Side-chain edits in a minibinder against a PAAR domain-containing protein

The target, a PAAR domain-containing protein, has the sequence MSQKAATQGDKVISDATNQSKVWVQPPGSPPPNPVTVPFRYEGLIRQQLSQNVRAMGQFIAVVGSNATNSIPPASQTDVTSVGTILTSVINNTGTIAQGSSSVFINGKPAARHNDTAKTWDYSTPPSPGTAQEIFNAKVSVEKECTVFIGG

The binder, a 73-residue minibinder, starts as SPPAPRFDEASGKLVIDLPPNIVIDLEDYFISPSRGFSDEELLRRVRAGLSPNASEEYARALAAALREAERRQ

This is the structural model for those sequences.
Amino acid sequence: MSQKAATQGDKVISDATNQSKVWVQPPGSPPPNPVTVPFRYEGLIRQQLSQNVRAMGQFIAVVGSNATNSIPPASQTDVTSVGTILTSVINNTGTIAQGSSSVFINGKPAARHNDTAKTWDYSTPPSPGTAQEIFNAKVSVEKECTVFIGG
Amino acid sequence: SPPAPRFDEASGKLVIDLPPNIVIDLEDYFISPSRGFSDEELLRRVRAGLSPNASEEYARALAAALREAERRQ
């Protein structure tokens, strides 16, 4: 099914009720444990776009294009009664994970409205600097776009 | 030689691979499967969206790939 092409400045968003898991270090010496918290994601796609294919004047997003969350994770979660969020493992990016099965741009699937994006989840035991990806966000093309990509 | 746009018939995929210095801006004709454009009109529209340094070879390859992708949709 064809959908509007996603381009620079389009969004990666989760719904308002989205939850995720974060790892918390309780006070004292117990091991870190996962806690389910409200977690919204909203960001503009600005990185890893195609460098030479545009739709209506804007570079097209592809699988691997990403956005930085404009909603800080720390502002969405109060877990201080149970410990400290392990900030070294929080990934603040949303990355387009799926795209067209039929249209490839410089070797990568082209991205469209409603394509799946991944954010982060730490529900399995983490190591420093790692995050488990979760597919809880979508590409949102809210502007007018007359270029549709099948797939 | 540098990659060129093509329709890969074995996979049914439209592949748009361009050298880094060649830019294409797509308009509303990209996914419009039954526009009735002649091959000459499609080529003209593709050429209008390509950067001026694009060769005629790339323009023809992209137009052919888009036509074939349109036929398969």

In the starting design, the binder's strand around Leu14 and Ile16 pairs with the target's backbone at Ser102, Phe104 and Asn106. A long binder loop then follows the target from Asn52 to Gly57 and reaches its Thr146, Val147 and Phe148. All structures and effects described here are model predictions, and none has been tested by experiment. Each trial edits the best design so far, called the reference, and is compared with it.

The first trial, F30Q, replaces a binder phenylalanine that only grazes the target's Val147 and Phe148. Predicted affinity falls, and the starting design remains the reference. The variant has no reliable placement on the target, so a polar amide probably suits this hydrophobic patch less well than a ring.

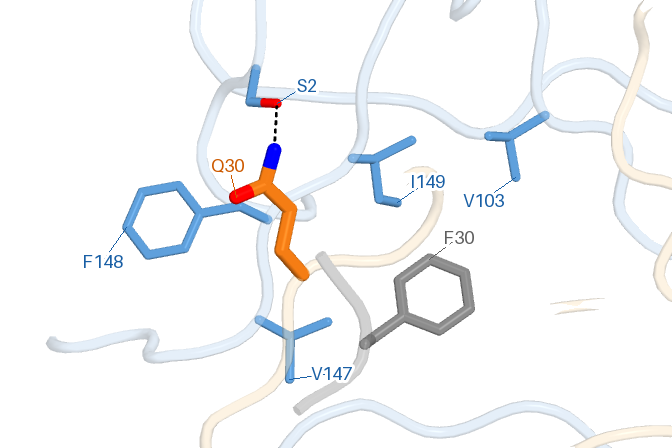
F30Q near the target's Val147 and Phe148, with the old side chain in gray, the new one in orange and target residues in blue. Dashes in these pictures mark polar contacts in a single prediction; some don't hold up in repeat predictions, and the text doesn't count them.

In L18M+V23S+Y29F, the binder's Leu18 starts out against the target's Asn52, with backbone hydrogen bonds to Asn52 and Asn106. Val23 rests on Asn52 and Arg54, and Tyr29 has no lasting contact. Predicted binding is much stronger, and all three edits are carried forward. Met18 adds packing on the target's Val53, Ser23 keeps only Asn52, and Phe29 pairs its backbone with Thr146 and Phe148. A better-anchored loop may explain the gain, though this trial cannot divide the credit.

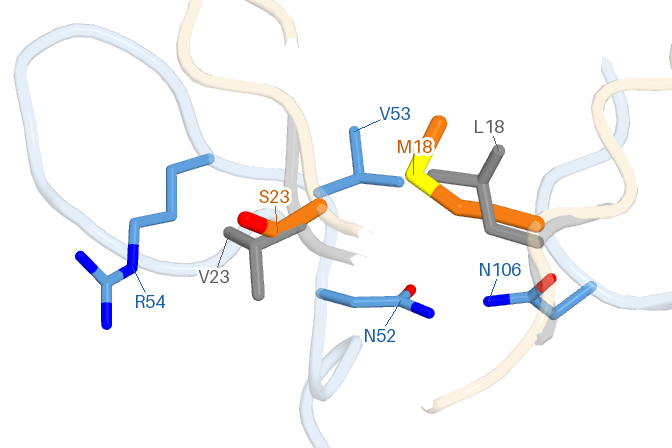
L18M and V23S with the target's Asn52, Val53, Arg54 and Asn106.

Next comes D25V+L26M+R35Y. The binder's Asp25 lies on the target's Arg54 and hydrogen-bonds to the backbone of Met56 and Gly57, Leu26 pairs with Arg54 and Met56, and Arg35 has no steady partner. The variant comes out far behind in the prediction, with no dependable pose. Valine cannot make the aspartate's side-chain bonds, a plausible cause, although the other edits may contribute.

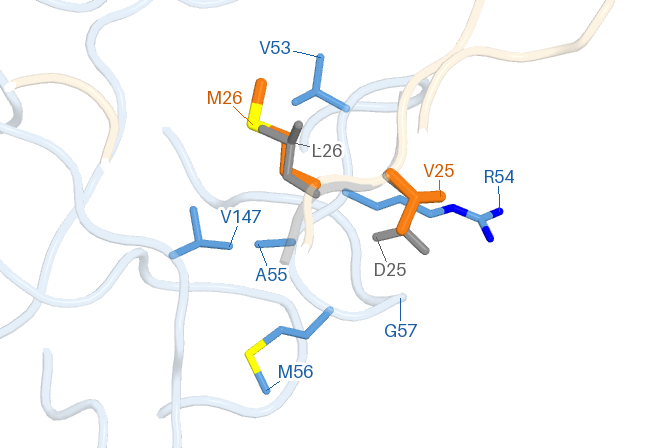
D25V and L26M beside the target's Arg54 to Gly57.

D25A trims that same aspartate to a methyl group. Predicted affinity falls sharply. The binder shifts, leaving Ala25 brushing the target's Phe104, and its Met18 and Pro19 lose their bonds to Asn52. The carboxylate thus appears to help position the whole loop.

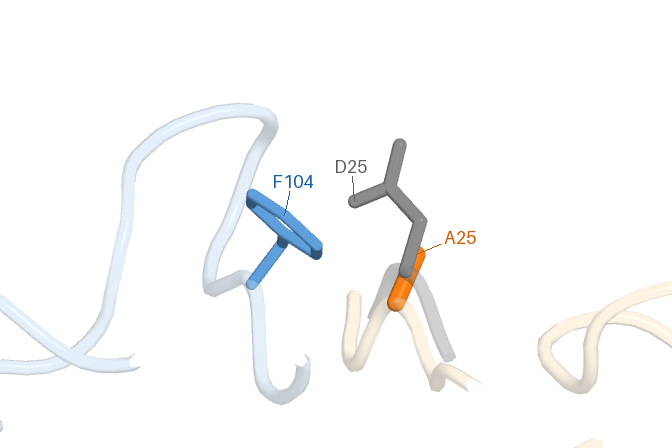
D25A near the target's Phe104, with the old binder laid onto the new pose.

F29Y restores a hydroxyl to the binder residue whose backbone pairs with the target's Thr146 and Phe148. It is computed to be strongly unfavorable. Tyr29 holds no steady contact, and the binder's Asp28 also loses its backbone pairing with Thr146. The hydroxyl may disfavor this loop arrangement, and the reversal suggests that Y29F supplied at least part of the earlier gain.

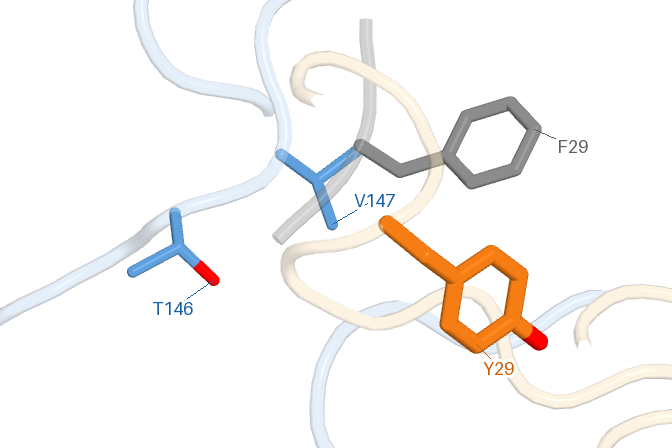
F29Y with the target's Thr146 and Val147.

I24V+L26V+D28S+I31Y spans much of the loop. The binder's Ile24 pairs with the target's Asn52 and Arg54 and touches Val53, while Leu26 pairs with Arg54 and Met56. Asp28 bonds to Thr146, and Ile31 packs on Val103 and Ile149 and pairs with Phe148 and Gly150. Predicted binding is about the same, so the reference stands. Val24 keeps its predecessor's contacts, Val26 trades the Met56 bond for packing on Ala55 and Val147, Ser28 lets go, and Tyr31 moves to Thr146. Gains and losses may cancel.

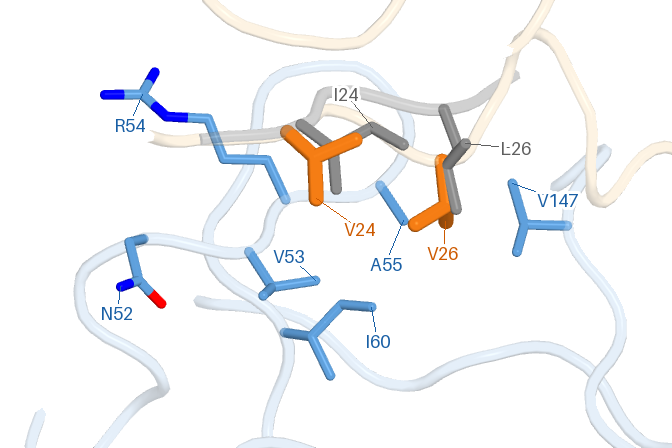
I24V and L26V with the target's Asn52 to Ala55, Ile60 and Val147.

D28P puts proline in place of an aspartate that bonds to the target's Thr146 through both backbone and side chain. The variant is superior by the score and becomes the reference. Pro28 has no steady target contact, but the binder's Met18, Asp25 and Leu26 gain packing on Asn106, Ala55 and Val53, respectively, while several backbone bonds are lost. Proline restricts the backbone and may favor a loop shape that fits better overall.

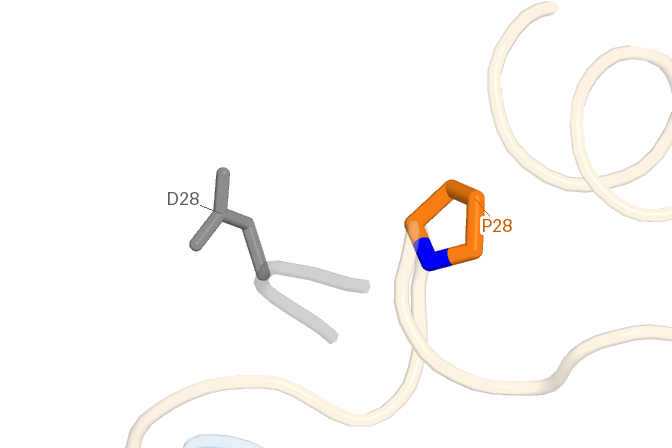
D28P, with the old binder laid onto the new pose and no target residue near enough to draw.

E27N shortens and neutralizes a binder glutamate that lies against the target's Met56 and Val147. Predicted binding is much weaker. Asn27 keeps Met56 and bonds to Thr146 but leaves Val147, and the binder's Phe30 loses its backbone pairing with Phe148. Glutamate's reach or charge may help hold the loop across the two target segments.

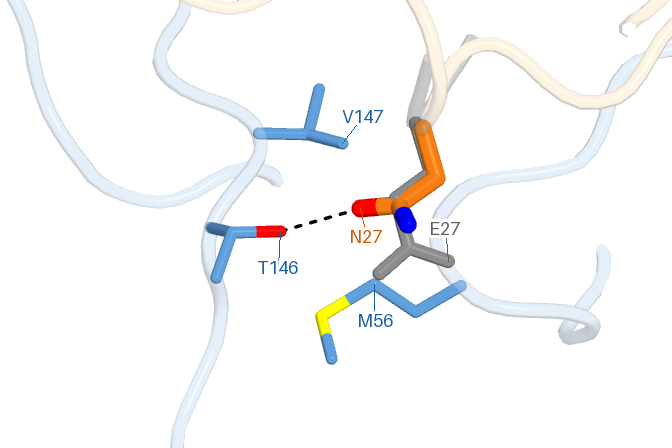
E27N with the target's Met56, Thr146 and Val147.

L14I moves the side-chain branch of a binder residue that pairs with the target's Ser102 and Phe104 and packs on Val103. The edit is computed to be highly unfavorable. Ile14 keeps all these contacts, so they do not explain the result. Branching next to the backbone may simply fit less well here.

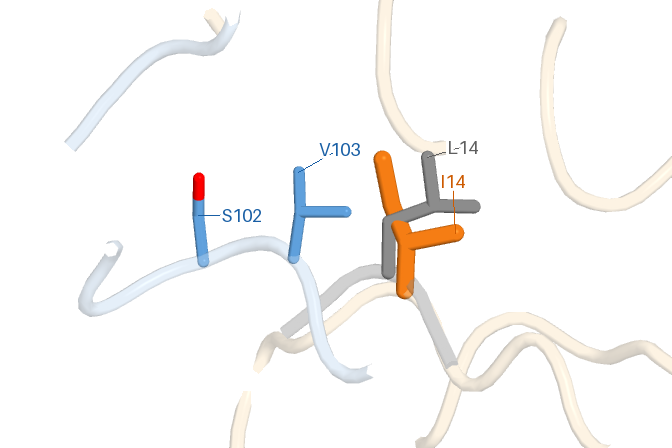
L14I with the target's Ser102 and Val103.

I31A removes most of a binder side chain that now rests on the target's Thr146. Predicted affinity is essentially unchanged, and the edit is not kept. Ala31 hardly reaches Thr146, which suggests that this packing contributes little.

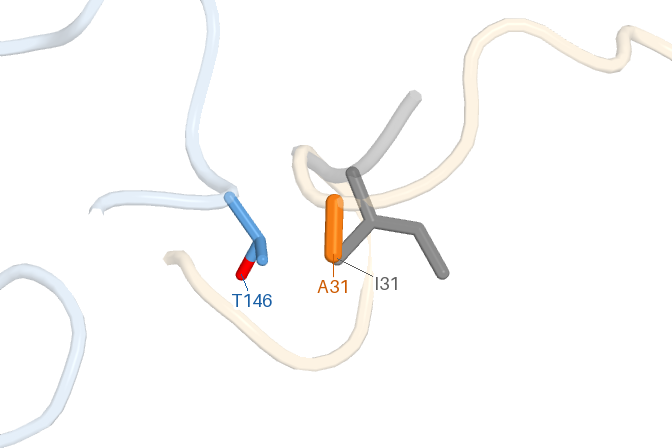
I31A beside the target's Thr146.

I22R places a long, charged side chain where the binder's isoleucine just brushes the target's Asn52. The variant comes out level in the prediction, and the reference stays. Arg22 makes the same faint contact, as expected at the margin of an interface.

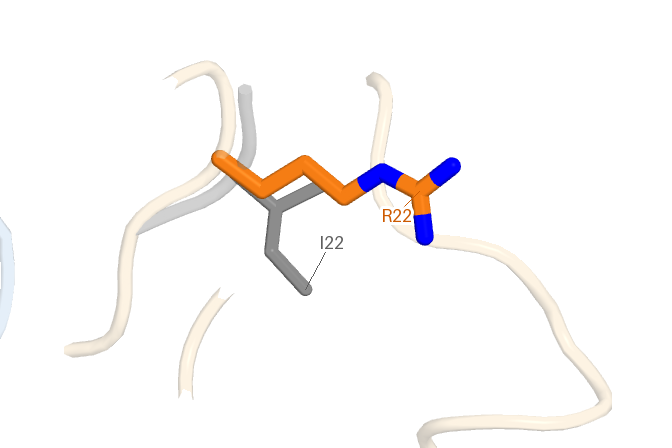
I22R, with no target residue near enough to draw.

I22T+F30I+I31D changes both of those positions along with the binder's Phe30, which packs on the target's Val147 and pairs with Phe148. The result is far inferior by the score. All three new residues touch the target only lightly, and the binder's Glu27 leaves Val147. Loss of the ring is a reasonable suspect given F30Q, but the new charge at position 31 could also matter.

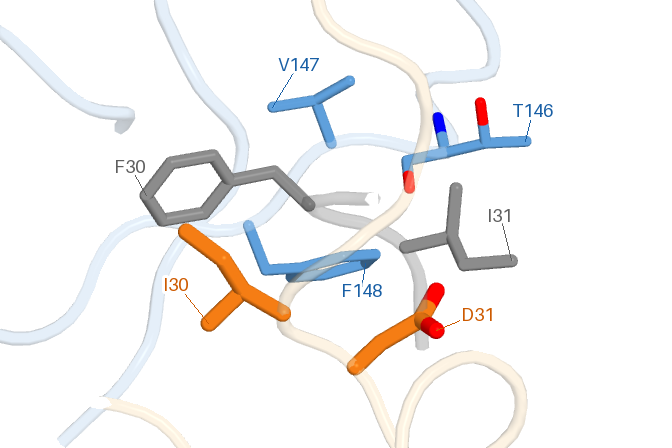
F30I and I31D with the target's Thr146, Val147 and Phe148.

E27F offers an aromatic ring in place of the glutamate on the target's Met56 and Val147. Predicted affinity drops steeply. Phe27 keeps only Met56, and the pairing of the binder's Phe30 with Phe148 disappears again. Neither a small amide nor a large ring seems to reproduce glutamate's flexible, charged chain.

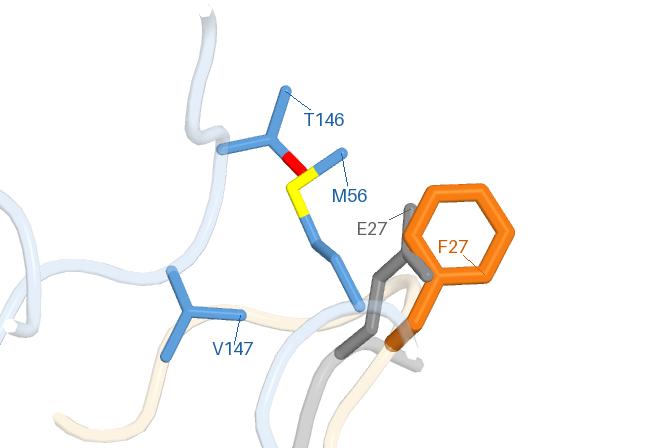
E27F with the target's Met56, Thr146 and Val147.

L14Q+P20M+S32G+R35L alters the binder's Leu14, on the target's Val103, and Pro20, which skims Asn52. It also changes Ser32, paired with Thr146, and Arg35, which has no stable contact. Predicted binding is far weaker, and no pose is convincing. A polar group against Val103 or a looser backbone could be responsible, but the edits cannot be separated.

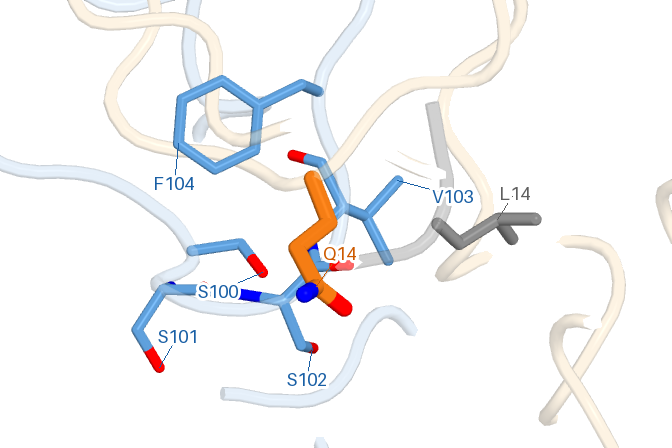
L14Q near the target's Ser102 to Phe104, with the variant laid onto the earlier design's pose.

D25N keeps the size but removes the charge of the aspartate, which now packs on the target's Arg54 and Ala55 and bonds to Met56 and Gly57. The edit comes out far behind in the prediction. Asn25 retains only the Met56 bond. Together with D25A, this suggests that the site needs a carboxylate, whose two oxygens can accept bonds from backbone amides near the positive Arg54.

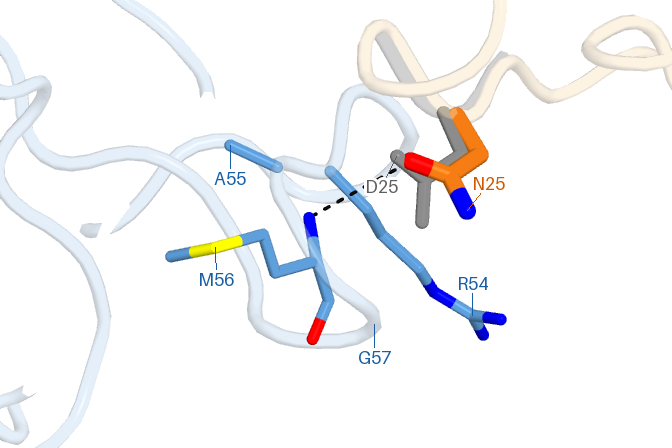
D25N with the target's Arg54, Ala55, Met56 and Gly57.

L14T+M18S+D25R+F30L involves four contacting binder residues: Leu14 on the target's Val103, Met18 on Asn52, Val53 and Asn106, Asp25 at Arg54 to Gly57, and Phe30 on Val147. The combination is computed to be very unfavorable. The model cannot place it with confidence. Reversed charge beside Arg54 and reduced hydrophobic packing are both plausible causes.

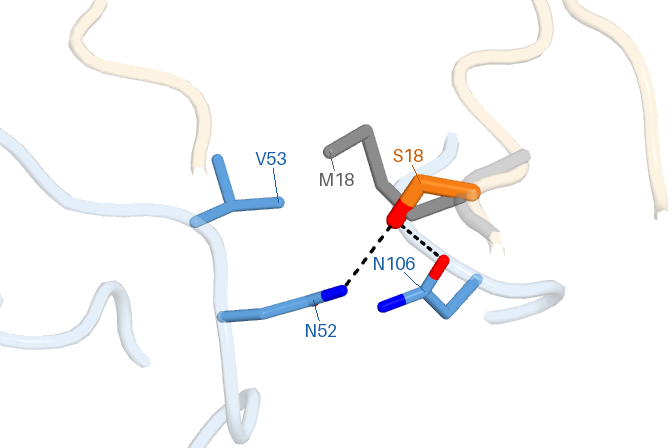
M18S with the target's Asn52, Val53 and Asn106.

In K13R+V15M+M18L+I24V, the binder's Lys13 lies on the target's Phe104 and Val15 grazes it. Met18 has the contacts just described, and Ile24 pairs with Asn52 and Arg54 and packs on Val53. Predicted affinity rises, and the variant becomes the reference. Arg13 covers Ser102 as well as Phe104, and Met15 packs on Phe104. Leu18 gives up packing but regains a backbone bond to Asn52, and Val24 keeps the same contacts. Fuller coverage of the Phe104 ring may explain the gain, though no edit is isolated.

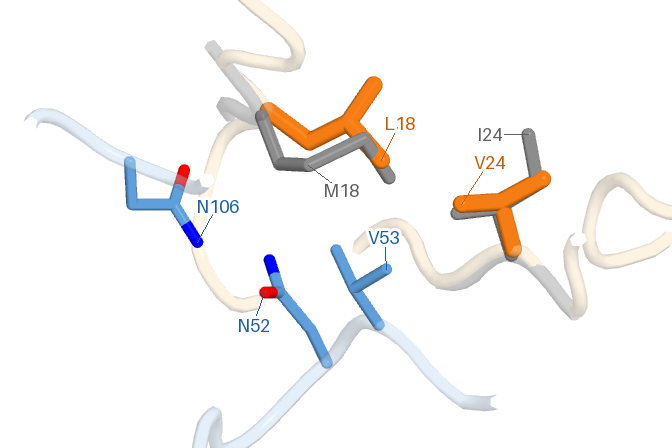
M18L and I24V with the target's Asn52, Val53 and Asn106.

This variant is the best design overall, with a confidently modelled interface and much stronger predicted binding than the start. It carries K13R+V15M+V23S+I24V+D28P+Y29F, position 18 having returned to leucine, and its sequence is SPPAPRFDEASGRLMIDLPPNISVDLEPFFISPSRGFSDEELLRRVRAGLSPNASEEYARALAAALREAERRQ

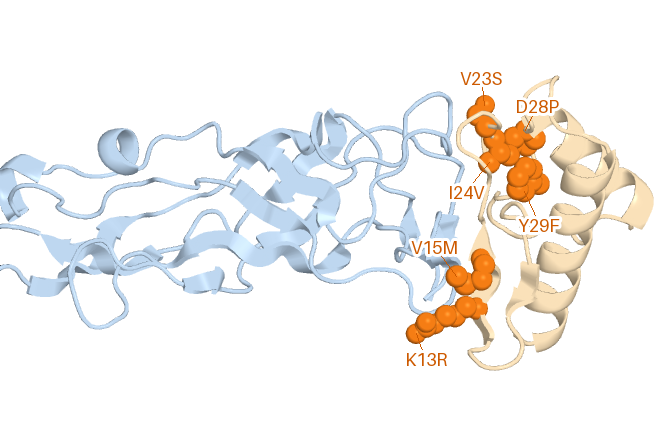
The final complex, with the target in pale blue, the binder in pale orange and side chains that differ from the start as orange spheres.

The predictions favor a binder that pairs its backbone with the target at Ser102 to Asn106 and at Asn52 to Arg54, and also reaches Val147 and Phe148. On the binder, they favor leucine at 14 against Val103, aspartate at 25 facing the Met56 and Gly57 backbone, glutamate at 27 across Met56 and Val147, and phenylalanine at 30 on Val147. Proline at 28 and phenylalanine at 29 are also preferred, probably for loop shape, since neither holds a steady contact in the final design. Long side chains at 13 and 15 over Phe104 and a small aliphatic one at 24 on Val53 are supported only as part of a group. Position 22 tolerates arginine, and 31 tolerates alanine. The changes to avoid are removing the acid at 25 or 27, giving up the ring at 30, adding a hydroxyl at 29, and replacing Leu14, even with its isomer.